The target, an HTH arsR-type domain-containing protein: MAGEAFKALSDPTRRRILELLRAGDLSAGQIAEQFDISKPSISNHLGILRSAGLVSSERQGQSIVYHLNMTVLQEVMEWFYSFGER

The starting design, a 72-residue minibinder: SKKKAYKKLRKKLKKGKNPDLEFKFILAFGEVLDKYLDDEDIDRYFGGDASDEEMDEIFDMAAEVYLKKNNQ

This is the structural model for those sequences.
């Protein structure tokens, strides 16, 4: 679980997606407008983020909207913070 | 010194009272993963094989990235 989240974070496009979602929930199309890459490529990145638990999605009318899952990010990082006790 | 700044940042992160600071640190941490570790290294380090010293080094690298971006 933690390794999957960290692998998801290791891509610059996915980090930019997380920044966008921190500012507000967006559809895949809205996210793709912020990048000059194809919507299928954005959808693949969103799939990786969702599989890692870093984003969630829900239907709003005719659109699927993505949300940042800050709780999962915080849980993943708690173990990492513990190693600097020296 | 740099070591003092890193310890201060870690203390703030452990408190968990500043979600914007934590989000920015997480992104800085992701940059370190991108630059220095492949997927196998990530699995090994965060699957329990890394030493405390190795994990501290990774933290310090992420703290450096964070502080350069956010501590102008």
């Amino acid at each position: 679980m933690a390794g999957e989240a960290f692998k998801a974070l290791s891509d610059p496009t996915r980090r930019r997606i997380l920044e966008l979602l921190r500012a507000g929930d967006l559809s895949a199309g809205q996210i793709a407008e912020q990048f000059d890459i194809s919507k299928p490529s954005i959808s693949n990145h969103l799939g990786i983020l969702r599989s890692a638990g870093l984003v969630s999605s829900e239907r709003q009318g005719q659109s699927i909207v993505y949300h940042l899952n800050m709780t999962v990010l915080q849980e993943v990082m708690e173990w990492f913070y513990s190693f600097g006790e020296r | 010194s740099k070591k003092k700044a890193y310890k201060k940042l870690r203390k703030k992160l452990k408190k968990g009272k500043n979600p914007d600071l934590e989000f920015k640190f997480i992104l800085a941490f992701g940059e370190v993963l991108d630059k220095y570790l492949d997927d196998e290294d990530i699995d090994r380090y965060f699957g329990g094989d890394a030493s405390d010293e190795e994990m501290d080094e990774i933290f310090d690298m992420a703290a450096e990235v964070y502080l350069k971006k956010n501590n102008q």

The site was a largely helical target surface, with hydrophobic Phe6, Leu9, Leu73, Met77, Phe80 and Tyr81 bordered by positively charged Lys7, Arg15 and Arg22. The binder laid its second helix across it, supported by the other three. All structures and binding outcomes described here were predicted computationally, not measured.

## Round 1: Pro19 and Phe23

Binder proline 19 was changed to histidine and phenylalanine 23 to aspartate, both in helix 2. Pro19 had only grazed the target, whereas Phe23 had nestled among target Leu18, Glu19, Arg22, Leu68, Met70 and Leu73.

Predicted affinity decreased, so the starting design remained the parent, the best design so far. His19 hydrogen-bonded to target Gln74 and Asp23 formed a salt bridge with Arg22, but these probably could not replace the ring's broad packing.

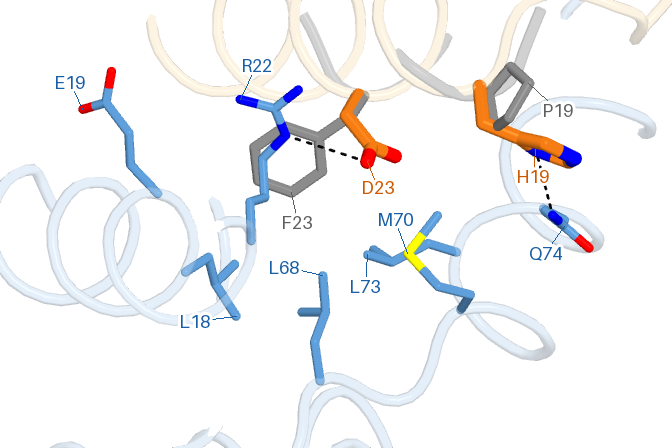
Phenylalanine 23 to aspartate and proline 19 to histidine near target Arg22, Met70 and Gln74, with old side chains gray, new ones orange and target residues blue. Here and below, any dashes link polar atoms that lie close in one sampled model; some don't hold up in repeat predictions, and the text doesn't count them.

## Round 2: Glu31

The mutation was glutamate 31 to valine, at a helix 2 position in marginal contact with target Arg15.

Predicted affinity was essentially unchanged, and the parent was kept. Val31 rested against Arg15, while binder Glu22 lost its hydrogen bond to target Tyr81, changes that may have offset each other.

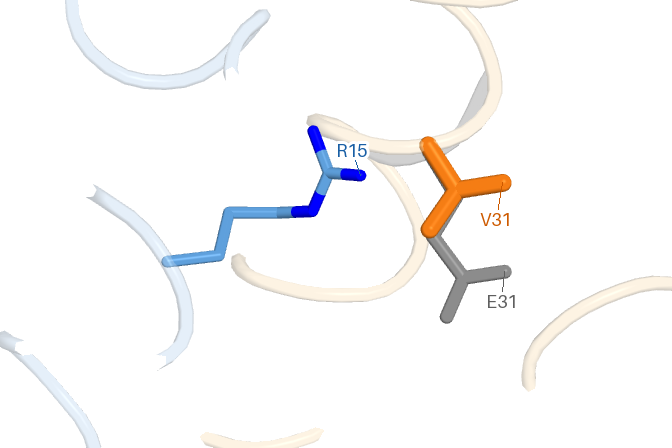
Glutamate 31 to valine beside target Arg15.

## Round 3: Gly30

In helix 2, glycine 30 was mutated to glutamine. Its backbone had hydrogen-bonded to target Arg15.

A large decrease in predicted affinity followed. Gln30 touched target Phe6, Leu9, Ser10 and Arg15, but the hydrogen bond disappeared. The helix probably lay too close to the target here to accept a side chain without shifting.

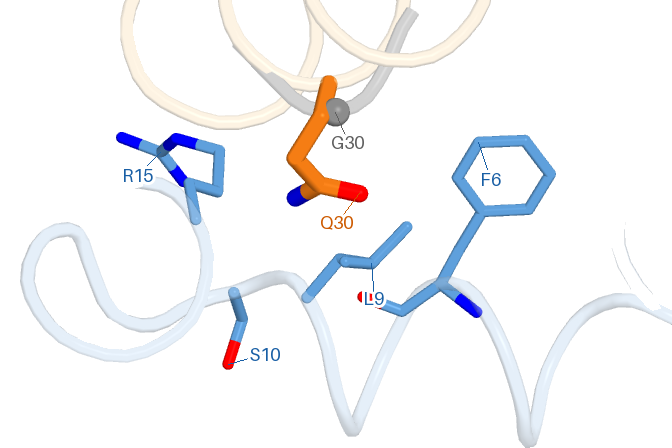
Glycine 30 to glutamine among target Phe6, Leu9, Ser10 and Arg15.

## Round 4: Leu13 and Leu27

This round combined leucine 13 to valine in helix 1 with leucine 27 to lysine in helix 2. Leu13 had touched target Tyr81, and Leu27 had lain along target Arg15 and Glu19.

Predicted affinity decreased sharply. Val13 still reached Tyr81, and Lys27 made a salt bridge with Glu19 but lost the leucine's packing. Nonpolar contact with those long side chains may have mattered more than charge pairing, although neither mutation was tested alone.

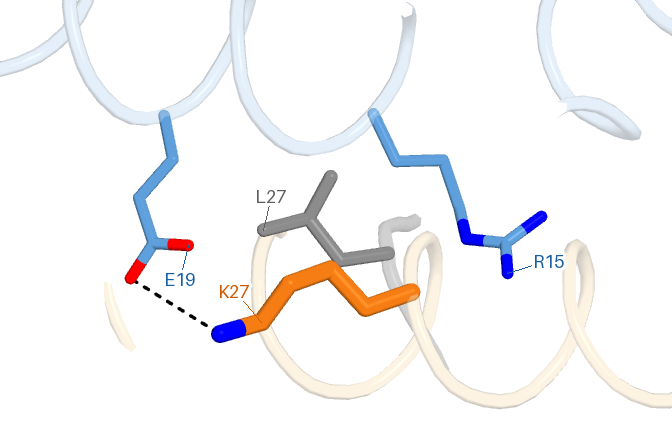
Leucine 27 to lysine beside target Arg15 and Glu19.

## Round 5: Phe23 and Leu33

Helix 2 received two mutations, phenylalanine 23 to leucine and leucine 33 to tyrosine. Phe23 had occupied the patch around target Leu18 and Leu68, and Leu33 had met target Phe6 and Ser10.

The pair decreased predicted affinity. Leu23 retained only target Arg22 and Leu73, while Tyr33 added Lys7. An underfilled patch was a plausible cause, but the bulkier tyrosine could also have contributed.

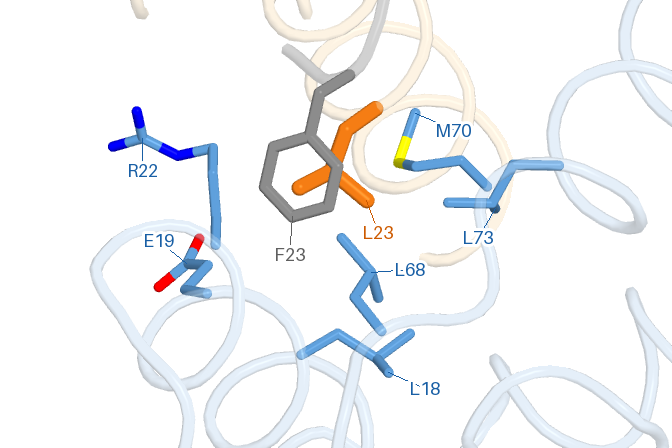
Phenylalanine 23 to leucine near target Leu18, Arg22, Leu68 and Leu73.

## Round 6: Phe29 and Phe46

Phenylalanine 29 was changed to proline in helix 2, and phenylalanine 46 to glutamine in helix 3. Both rings had contacted target Phe6 and Phe80, and Phe29 also touched Met77.

Predicted affinity decreased greatly, and the binder could not be placed reliably on the target. Proline may have distorted the central helix, and glutamine may have suited the aromatic surface poorly.

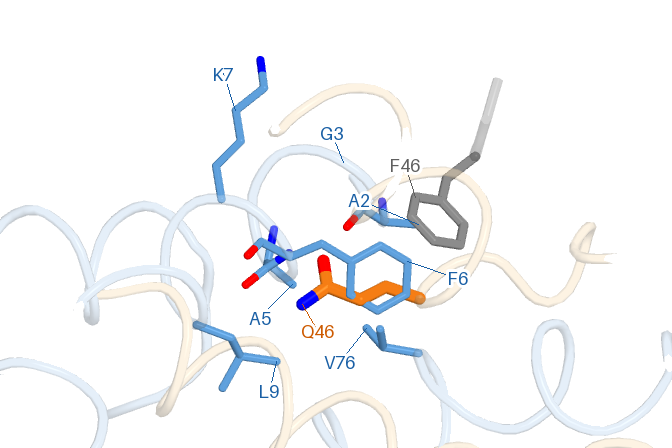
Phenylalanine 46 to glutamine, with the variant overlaid on the parent's pose, near target Gly3, Phe6 and Lys7.

## Round 7: Phe46

Phenylalanine 46, the helix 3 contact with target Phe6 and Phe80, was mutated to methionine.

The result was a decrease in predicted affinity. Met46 touched target Gly3, Phe6 and Trp79 but not Phe80, and binder Ile42 lost contact with Phe6. A rigid ring probably fitted between the target's aromatics better than a flexible chain.

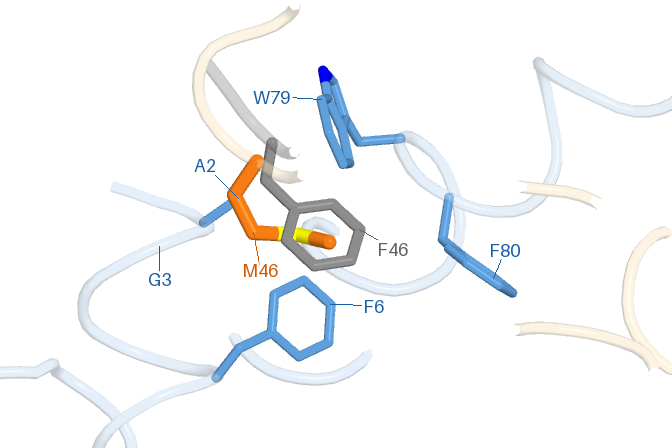
Phenylalanine 46 to methionine near target Gly3, Phe6, Trp79 and Phe80.

## Round 8: Glu22 and Phe23

The mutations were glutamate 22 to asparagine and phenylalanine 23 to threonine, in helix 2. Glu22 had touched target Gln74 and hydrogen-bonded to Tyr81, while Phe23 had covered the patch around target Leu18.

Predicted affinity decreased. Asn22 hydrogen-bonded to Gln74 instead and touched target Met77, and Thr23 reached only target Arg22. Lost aromatic packing was a likely contributor, though the two effects were not separated.

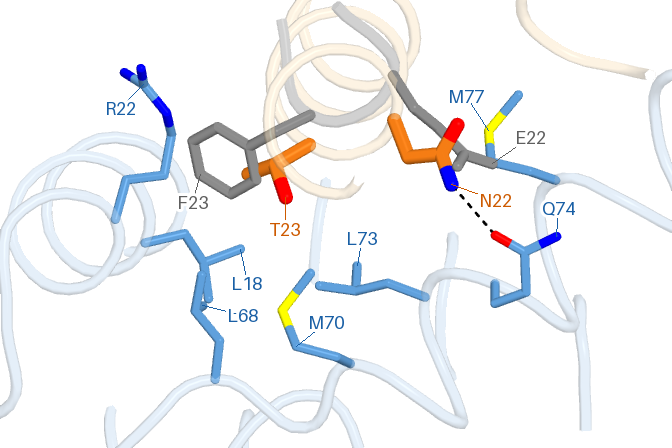
Phenylalanine 23 to threonine and glutamate 22 to asparagine near target Arg22, Gln74 and Met77.

## Round 9: Phe23

Phenylalanine 23 to glutamate was tested alone, replacing the ring that lay against target Arg22 and nearby hydrophobic residues.

This decreased predicted affinity. Glu23 formed a salt bridge with Arg22 but gave up the ring's other contacts, suggesting that filling the patch mattered more than complementing the charge at its edge.

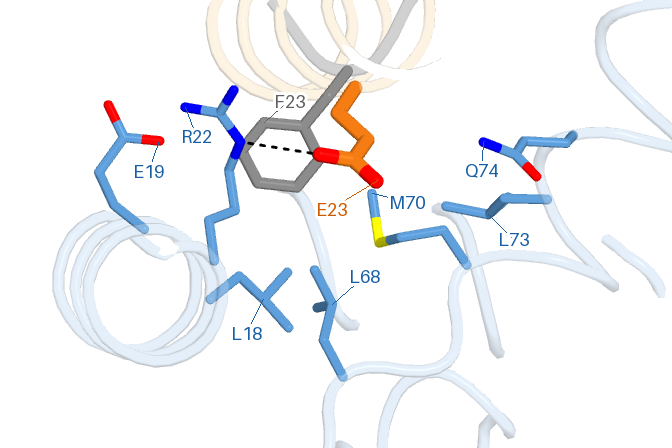
Phenylalanine 23 to glutamate near target Leu18, Arg22, Leu68 and Leu73.

## Round 10: Asp34 and Leu67

Aspartate 34 was changed to glutamate in helix 2, and leucine 67 to tyrosine in helix 4. Asp34 had touched target Ser10 and formed a salt bridge with Arg15; Leu67 had no persistent target contact.

Predicted affinity increased, and this variant became the parent. Glu34 kept Ser10 and the salt bridge and also reached target Pro12, while binder Arg10 gained contact with target Glu85. The longer acid may have fitted better, but an indirect effect of Tyr67, which stayed off the interface, could not be excluded.

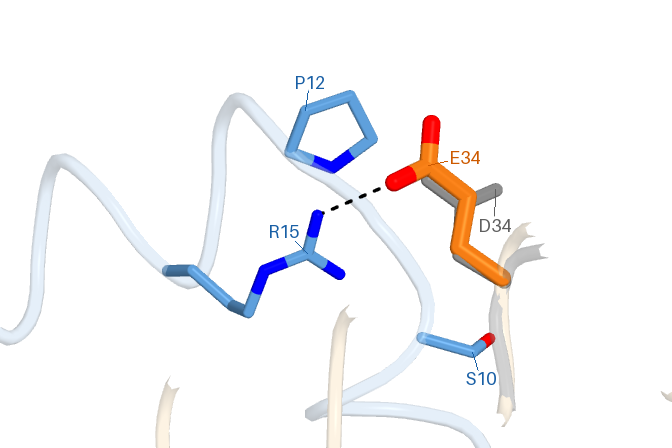
Aspartate 34 to glutamate beside target Ser10, Pro12 and Arg15.

## Round 11: Gly30 and Leu33

This round paired glycine 30 to alanine with leucine 33 to valine, in helix 2. Gly30 had hydrogen-bonded to target Arg15, and Leu33 had touched target Phe6 and Ser10.

Relative to the new parent, predicted affinity decreased. Ala30 met target Phe6 and Leu9 but lost the hydrogen bond, and Val33 kept only Phe6. Even a methyl group may have crowded position 30, while valine may have been too short at 33.

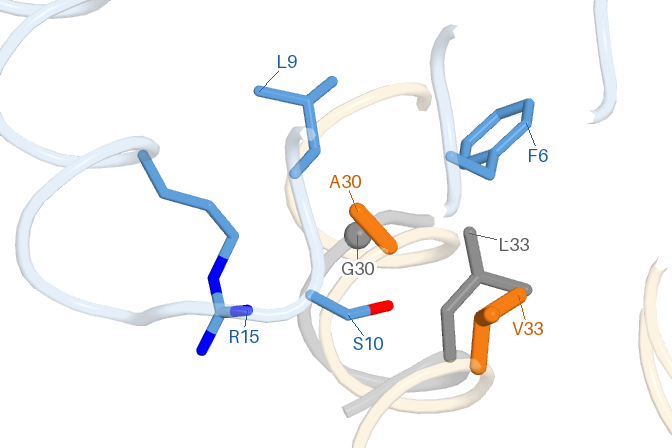
Glycine 30 to alanine and leucine 33 to valine near target Phe6, Leu9, Ser10 and Arg15.

## Round 12: Leu33

Leucine 33, which lay against target Phe6 and Ser10, was mutated to isoleucine.

Predicted affinity decreased, although Ile33 kept both contacts. Elsewhere, binder Phe46 lost target Phe80, and binder Arg10 traded target Glu85 for Gly84. Branching nearer the backbone may have shifted the fit, but the local contacts did not explain the result.

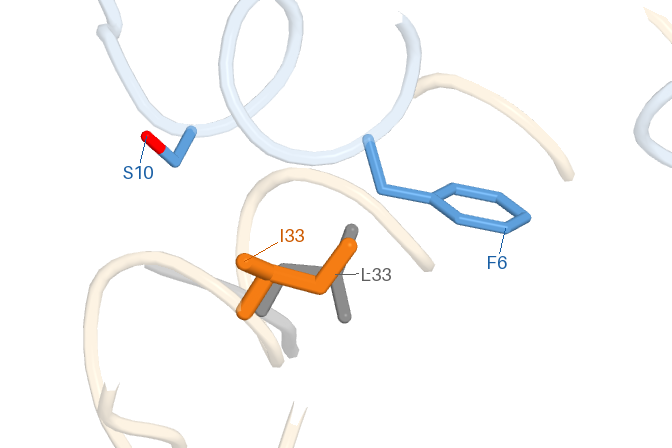
Leucine 33 to isoleucine beside target Phe6 and Ser10.

## Round 13: Phe29

In helix 2, phenylalanine 29 was changed to leucine. The ring had sat among target Phe6, Met77 and Phe80.

The mutation increased predicted affinity and was carried forward. Leu29 kept the same partners, while binder Glu22 gained a hydrogen bond to target Gln74, and binder Arg10 and Asp43 settled against target Phe83 and Lys7, respectively. A smaller, helix-compatible hydrophobic residue probably let the surrounding interface close more snugly.

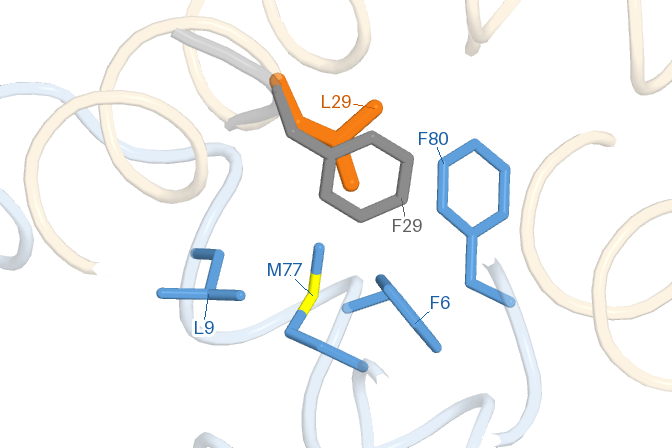
Phenylalanine 29 to leucine among target Phe6, Leu9, Met77 and Phe80.

## Round 14: Lys17

Lysine 17, a binder loop residue without lasting target contact, was mutated to arginine.

Predicted affinity decreased. Arg17 likewise made no stable contact, and binder Asp52 no longer rested against target Gly84. No direct interaction accounted for the effect.

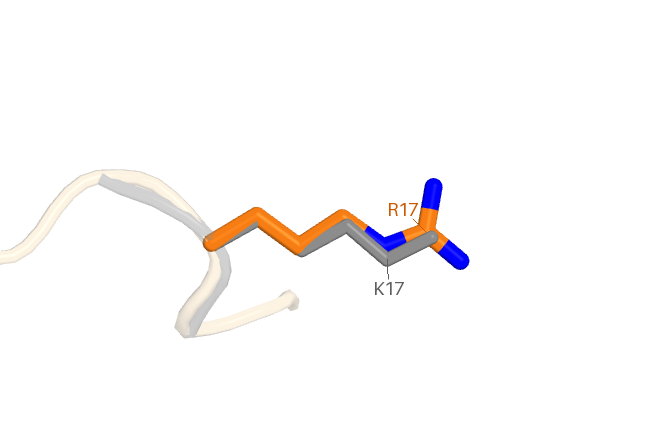
Lysine 17 to arginine, with no target residue close enough to be drawn.

## Round 15: Arg10 and Leu33

Arginine 10 to leucine in helix 1 accompanied leucine 33 to valine in helix 2. Arg10 had hydrogen-bonded to the backbone of target Tyr81 and Phe83 and formed a salt bridge with Glu85. Leu33 had touched target Phe6 and Ser10.

There was a steep decrease in predicted affinity. Leu10 merely brushed Tyr81, Val33 lost Ser10, and binder Glu22 lost its hydrogen bonds to target Gln74 and Tyr81. Removing the arginine's polar network probably added to the cost of shortening residue 33.

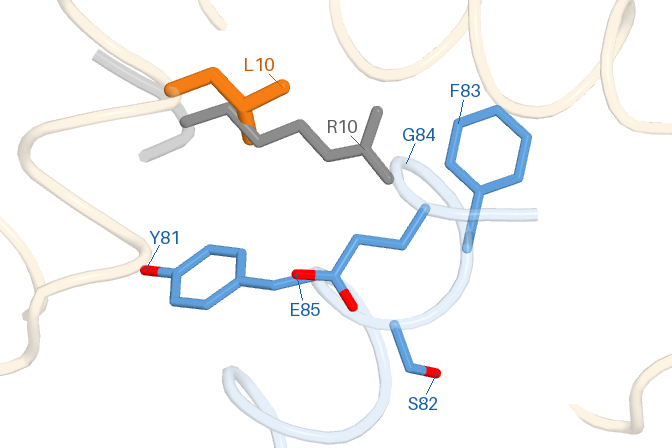
Arginine 10 to leucine near target Tyr81, Phe83 and Glu85.

## Round 16: Lys17 and Ile58

Lysine 17 to arginine in the loop was combined with isoleucine 58 to leucine in helix 4. Lys17 had lain off the interface, and Ile58 had touched target Phe80.

Predicted affinity decreased. Leu58 kept Phe80, but binder Arg10 and Asp52 lost hydrogen bonds to the backbone of target Phe83 and Gly84, respectively. Because Arg17 alone had been unfavorable, the effect of Leu58 remained uncertain.

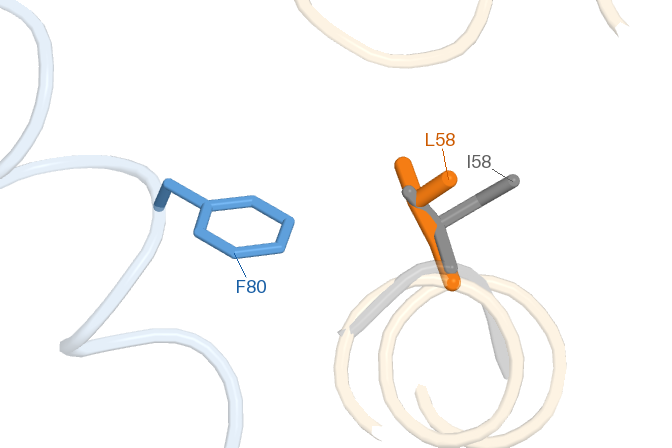
Isoleucine 58 to leucine beside target Phe80.

## Final design and site preferences

The best design came from round 13: SKKKAYKKLRKKLKKGKNPDLEFKFILALGEVLEKYLDDEDIDRYFGGDASDEEMDEIFDMAAEVYYKKNNQ

It carried aspartate 34 to glutamate, leucine 67 to tyrosine and phenylalanine 29 to leucine. Its predicted affinity was far above that of the starting design, and its interface was modelled with confidence.

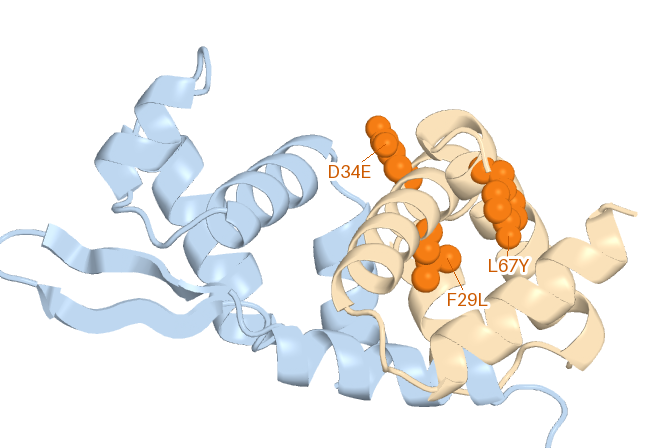
The final complex, with the target pale blue, the binder pale orange and side chains that differ from the start as orange spheres.

The predictions favored a closely fitted hydrophobic face on binder helix 2: an aromatic ring at 23, glycine at 30, and leucine at 29 and 33. Binder Phe46 was preferred against target Phe6 and Phe80. Binder Phe25, Ile26, Met55 and Phe59 extended the hydrophobic contact but were never varied.

Around this core, the favored design paired binder Arg10 with the target's C-terminal backbone and Glu85, Glu22 with target Gln74 and Tyr81, and acids at 20, 34 and 43 with target Arg22, Arg15 and Lys7, respectively.

The predictions argued against trading the ring at 23 for a salt bridge, adding a side chain at 30, or assuming that conservative swaps at 17 and 33 were harmless. On the weaker evidence of paired mutations, they also disfavored leucine at 10, lysine at 27 and proline at 29.